User: A lone lysine stands among acidic side chains and a few hydrophobic ones on this face of NrdI, the class Ib ribonucleoside-diphosphate reductase assembly flavoprotein from Enterococcaceae. An antibody Fv is designed against it.

Target sequence: MLIVYLTLTGNTRRFVKKLEMDSLEIDSMNPFVQVDQPFVLVAPTYDIEATECINDFIEHENNLEHLKGVIGGGNLNFGDLFVFTAKDLSKEYDSDLLYSFEYSGTDVDVQNIKDIIEKLD

Starting Fv: VH: QVQLQQSGAEVKKPGESLKISCEASGYDSTNYRLGWVRQMPGKGLEWMGIIRIFNSFTRYSPPFQGQVTITADRSITTAYLEWSSLKASDTAMYYCARSNTYYSFPDFDPWGQGTLVTVSS VL: DIQMTQSPDSLAVSLGERATINCESSQTLFYYPYNKNRLAWYQQKPGQPPKLLISWGSTRASGVPDRFSGSGSGTSFTLTISSLQAEDVAVYYCQQGESRPTTFGQGTRLEIK

The predicted pose of the binder on its target:
């Protein structure tokens, strides 16, 4: 399973590195990369102008057909807005919101996500 | 400001093909999307589908999936609505309208002037 | 699909009086991440395309007069015209943006009494 992610502050990259899985960091300047394999998307939580490159990536070529789920990173201090970017992506592309974590995640978050990803096949 | 100019009224017979257009002018954006809305005589509004001009990413309302084709020409910022074989029940006013985000609010602003399609024997 | 039901189907109101149009959705339109309702109101004058009046349940679109206001939450919503003007003669539609496909109410025709 490929882990595709966007990071704006480095938190998402630190989390993804803990997973020890093949990954692709979205280049906000050039998100138009085709992936020919199943992937899970890890999104930080920001306004659409900062994260619209995720939409560009998902809609590029046949990438949407390979999207298996969305994972959100955020900050619980936002309350009801927690991981709203991932929630919006899940709704827009009819893809499951698999998990949510704060900042760069905990070891428990890492293990839980590995377990979830293993079951997607 | 964005303005939407639609092609002129059409009078057709059942079984004929038709392609109507909606040209956008004004500001250009990668998040720019054009939806098509049907209004049957004396009836309300029905969303048919939507296309993103930049990448031709397209969504259909279920009743219209396979009944019409929505396409775009990015070079002239134009969306199209096409029937391969018109039916008398396709007689309606057809509007194009801009959606400014994937996450949909405000949903449609502005609207084109409409294209009246009349299909009769 | 979310069903949108407007009431009344038609309404006659005297100039300067308050007009009230109701819209009911079959499911909640409350969008928890934004703490707002995914509901819009449109005005369609005779022979014209629809025009956006209200977004997010209560936010007036640019250029819309202050006499137009949207309120309500959950599944029950109201468009209010505080002092009816002659140019307000139109059909009014509510629309939900919570679930795809987006759907409209059947319309409410507003006339001068």

How should I read the mutations?

Reply: All structures and effects on binding here come from computed models and their scoring, not from experiments. Each round is compared with the parent, the best design so far. Numbering runs sequentially along each chain; binder residues are marked VH or VL, and the rest are the target's.

User: What does VH R52D do?

Reply: The modelled interaction gets much weaker. In CDR-H2, VH R52 forms salt bridges with the target's D56 and E59. The variant cannot be placed reliably, but aspartate would presumably be repelled by both acids.

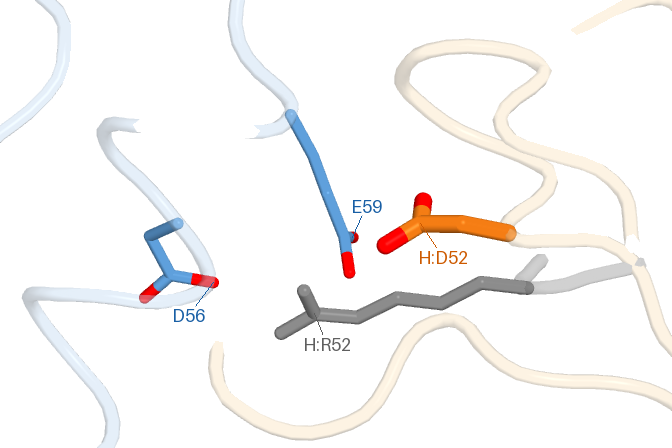
VH R52D, with the old side chain in gray, the new one in orange and target D56 and E59 in blue. Each close-up shows one of several predicted models, with close polar atoms joined by dashes; the text follows the consensus of the predictions, so the two can differ.

User: And VH F57N, in the same loop?

Reply: It is far inferior by the score. The phenylalanine rests against target E59, L64 and Y93. Asparagine is probably too small and polar to cover that patch, though the variant's pose is uncertain.

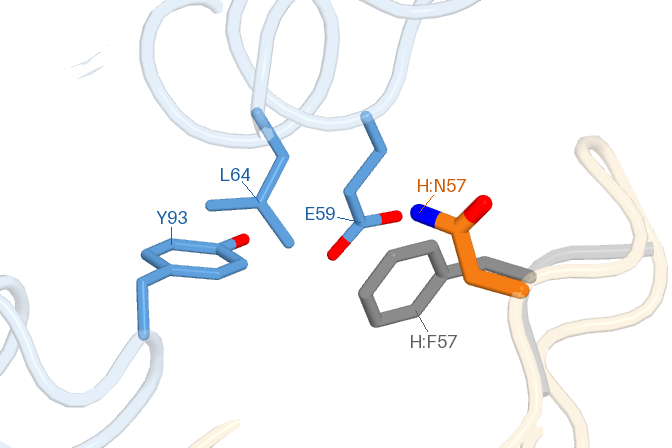
VH F57N with target E59, L64 and Y93.

User: How does VH N55Y fare?

Reply: It underperforms badly in silico. VH N55 hydrogen-bonds to target E59, and with tyrosine no dependable binding mode emerges. A bulky ring may not fit where the short amide does.

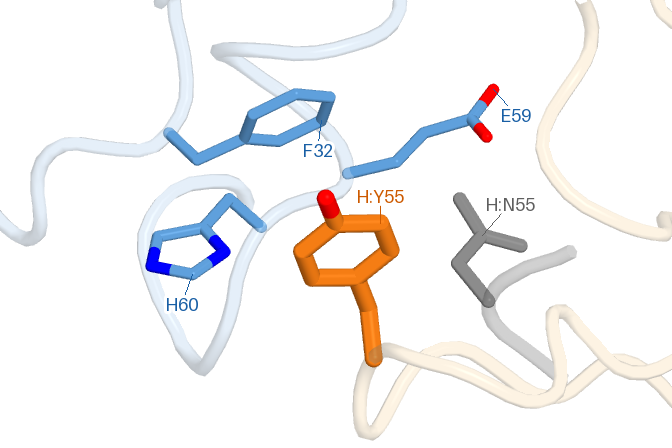
VH N55Y near target F32, E59 and H60.

User: What about VH T30N with VH F57I?

Reply: The pair is predicted to be very harmful. VH T30 only grazes target E52, so losing the ring at VH 57 is the likelier cause. However, the mutations come together, and the model gives no trustworthy new contacts.

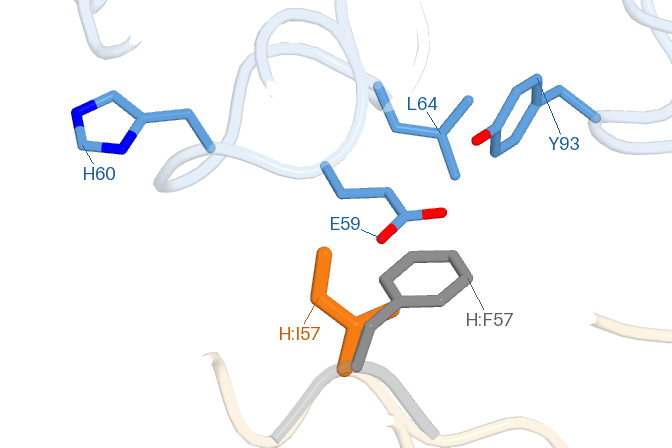
VH F57I with target E59, H60, L64 and Y93.

User: What happens with VL Y31K?

Reply: It is expected to reduce affinity sharply. This CDR-L1 tyrosine both lies against target D88 and hydrogen-bonds to it. Lysine offers a complementary charge, yet the Fv finds no settled position, suggesting that the ring's fit matters.

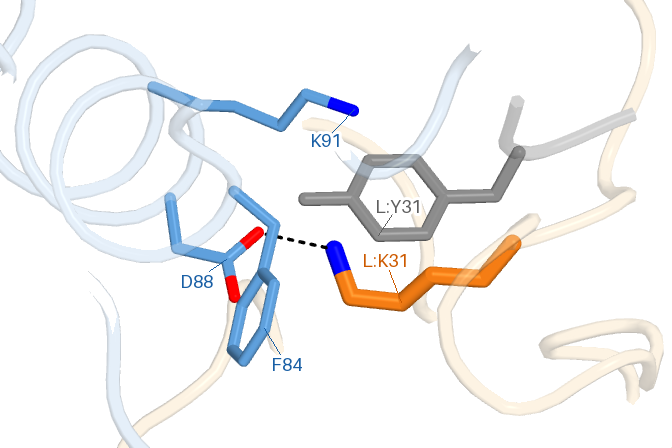
VL Y31K near target F84, D88 and K91.

User: And VH N31D, in CDR-H1?

Reply: This is predicted to be harmless, with no real gain, so the parent stays. The hydrogen bond to target E52 disappears, as does VH Y102's packing on target N55. Both appear dispensable.

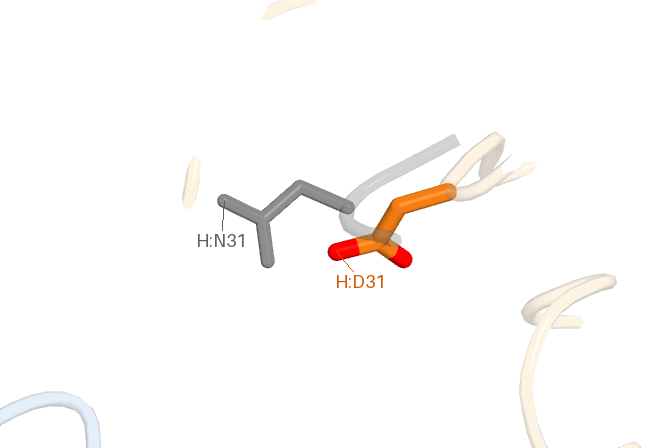
VH N31D, with no target residue close enough to draw.

User: What comes of VH Y102R with VL Y34R?

Reply: The pair outperforms the parent in silico and is carried forward. In CDR-H3, VH Y102 touched target N55 and hydrogen-bonded to E59; the arginine instead lies along E49 and forms a salt bridge with it. VL Y34 only brushed L81 and D88, and its replacement makes no lasting contact. Added positive charge plausibly suits this acidic surface, but neither mutation is tested alone.

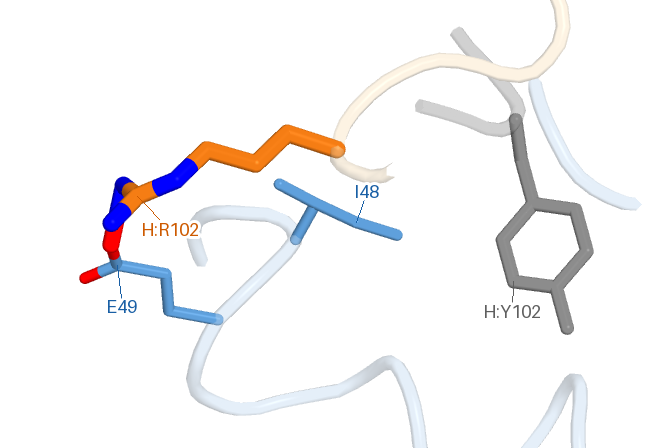
VH Y102R with target I48 and E49.

User: How about VH R33G with VL Y31E?

Reply: The modelled interaction gets weaker. Glycine gives up a salt bridge to target E59, while glutamate puts a negative charge beside D88 in place of the tyrosine's contacts. VH R52 also loses D56. New salt bridges, from VH R102 to E59 and VL R34 to D88, apparently cannot compensate.

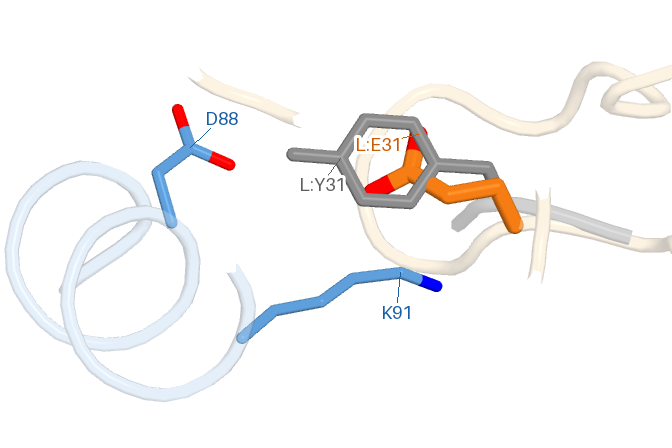
VL Y31E with target D88 and K91.

User: And VH R52Y with VH F57L?

Reply: That variant is far inferior by the score, and its placement is unreliable. It removes both the charge that pairs with target D56 and E59 and the ring over L64 and Y93. Either loss could be enough.

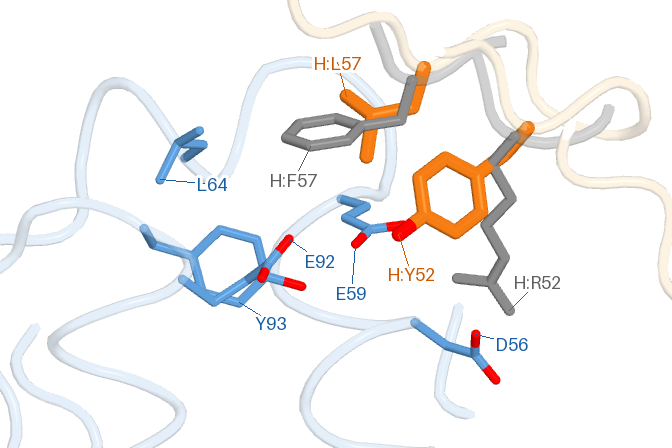
VH R52Y and F57L with target D56, E59, L64, E92 and Y93.

User: What does VL T102F do?

Reply: It is predicted to be helpful and joins the parent. Neither threonine nor phenylalanine at this CDR-L3 position touches the target consistently, so the contacts do not explain the gain.

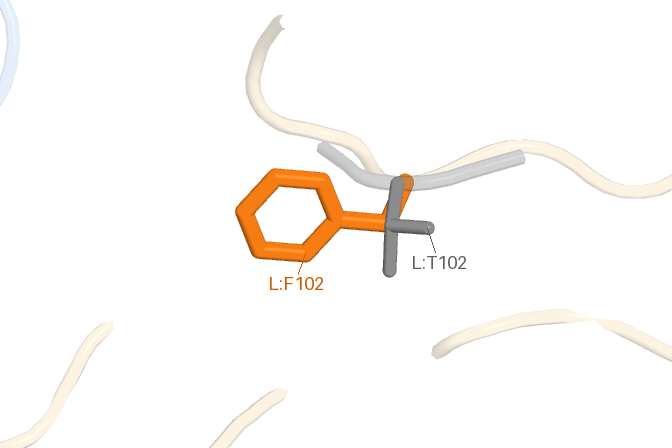
VL T102F, with no target residue within drawing range.

User: How does VH F57M compare?

Reply: It underperforms in silico. Methionine still lies against target E59 and L64 but loses Y93, and VH R59 loses its salt bridge to D94. A flexible hydrophobic chain seems to replace the ring only partly.

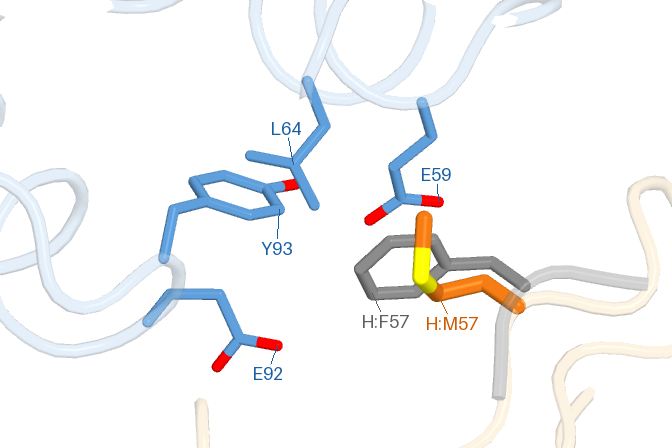
VH F57M with target E59, L64, E92 and Y93.

User: What about VH F54G with VL P33G?

Reply: Together they are expected to reduce affinity. VH 54 loses its packing on target F32, and the proline's contact with L81 and F84 dwindles to a light touch. VH Y103 and S104 pick up contacts with E92, but these do not seem to offset the lost hydrophobic packing.

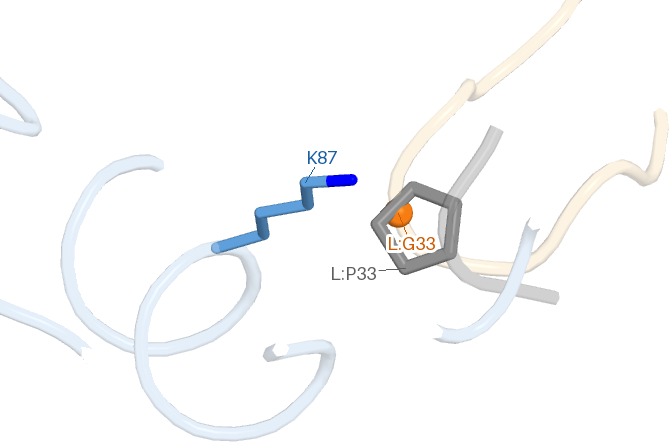
VL P33G near target K87.

User: And VH F54E with VL P33I?

Reply: The modelled interaction weakens greatly. Glutamate also abandons target F32, and brings negative charge toward an acidic surface. Isoleucine keeps F84 but trades L81 for K87, while VL Y31 stops packing on D88. Each mutation's share is unresolved.

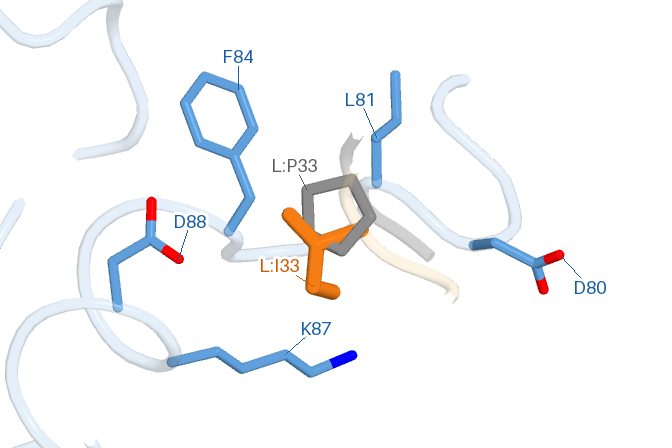
VL P33I with target D80, L81, F84, K87 and D88.

User: What happens with VH S56G and VH F57Y?

Reply: This variant is superior by the score and becomes the parent. Tyrosine keeps the packing on target E59, L64 and Y93, extends it to E92, and hydrogen-bonds to that glutamate's side chain and backbone. VH R59 gives up its own bond to that backbone. The hydroxyl is a plausible source of the gain, although the glycine, which like serine has no stable target contact, may help the loop adjust.

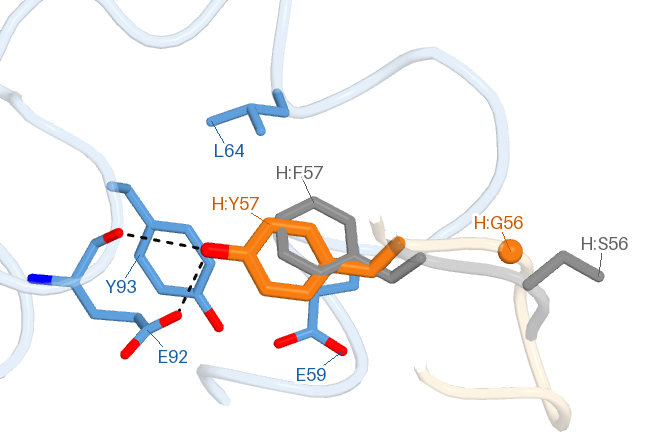
VH S56G and F57Y with target E59, L64, E92 and Y93.

User: How do VH R33N and VH Y57N fare together?

Reply: They are predicted to be strongly harmful, leaving no credible pose. The arginine by now bridges target E59 and E92, and the tyrosine supplies packing and hydrogen bonds. Short, neutral amides probably replace neither.

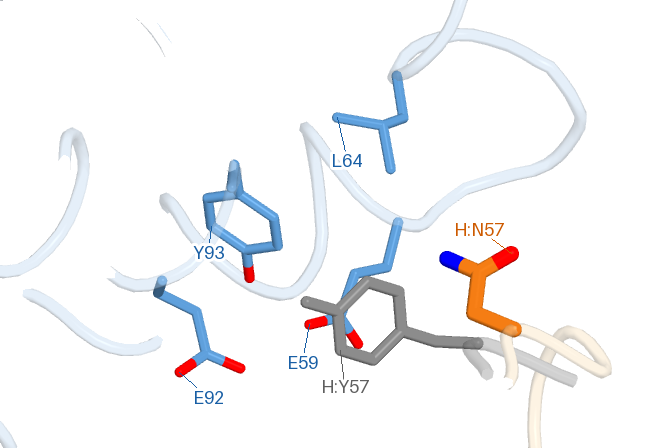
VH Y57N with target E59, L64, E92 and Y93.

User: And VL E98W, in CDR-L3?

Reply: It is inferior by the score. Tryptophan keeps the backbone hydrogen bond to target K91, the site's lone lysine, but cannot keep the salt bridge. Here a negative charge on the binder appears useful.

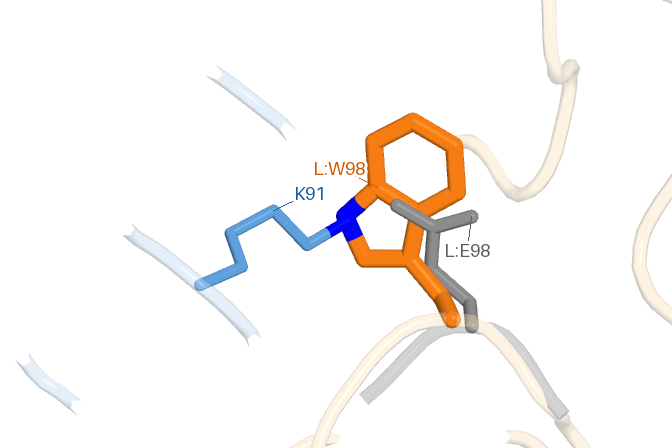
VL E98W with target K91.

User: What about VH S104I?

Reply: It is about level with the parent in silico and is not kept. This CDR-H3 position swaps a hydrogen bond to target E92 for packing on I48, while VH R102 loses I48 and E49. The gain and losses may roughly cancel.

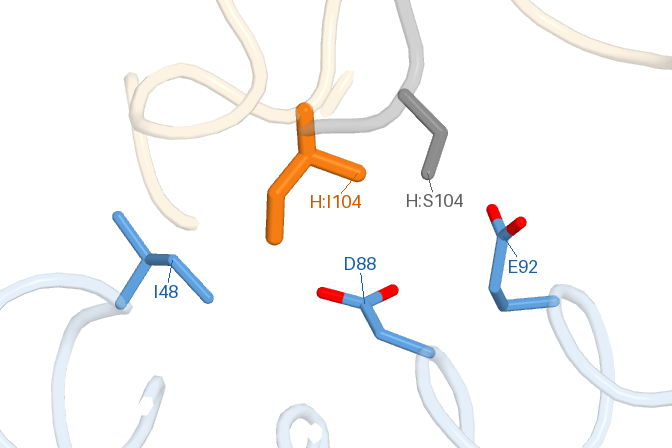
VH S104I with target I48, D88 and E92.

User: Which design comes out best?

Reply: The one carrying VH S56G, F57Y and Y102R with VL Y34R and T102F. It is far superior to the start by the score, and its interface is predicted with confidence.

Final Fv: VH: QVQLQQSGAEVKKPGESLKISCEASGYDSTNYRLGWVRQMPGKGLEWMGIIRIFNGYTRYSPPFQGQVTITADRSITTAYLEWSSLKASDTAMYYCARSNTRYSFPDFDPWGQGTLVTVSS VL: DIQMTQSPDSLAVSLGERATINCESSQTLFYYPRNKNRLAWYQQKPGQPPKLLISWGSTRASGVPDRFSGSGSGTSFTLTISSLQAEDVAVYYCQQGESRPFTFGQGTRLEIK

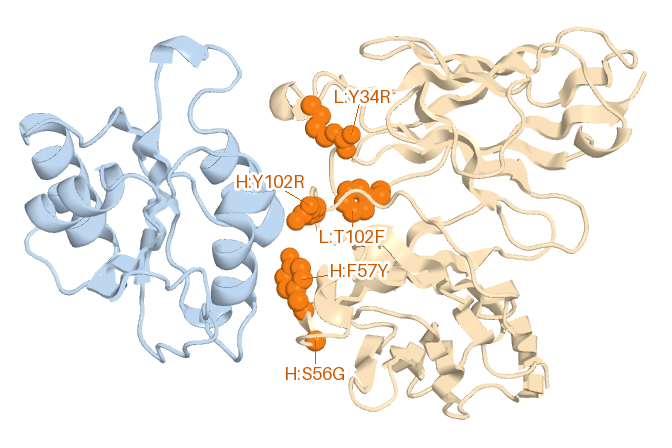
The final complex, with the target pale blue, the binder pale orange and side chains that differ from the start as orange spheres.

User: What does this target want from a binder?

Reply: The predictions favor positive charge facing its acids: VH R52 at D56 and E59, VH R33 at E59 and E92, and VH R102 at E49 and E52. VH R59 and VL R100 also pair with D94, though neither is tested. Target K91 favors an acid, VL E98.

They also favor an aromatic ring at VH 57 over L64 and Y93, with tyrosine reaching E92, a compact hydrogen-bond donor at VH 55 for E59, and tyrosine at VL 31 against D88. VH F54 on F32 and VL P33 on L81 and F84 look worth keeping, although they are only changed together.

They argue against acids facing D56, E59 or D88, non-aromatic side chains at VH 57, bulk at VH 55, and trading VL Y31 for charge alone.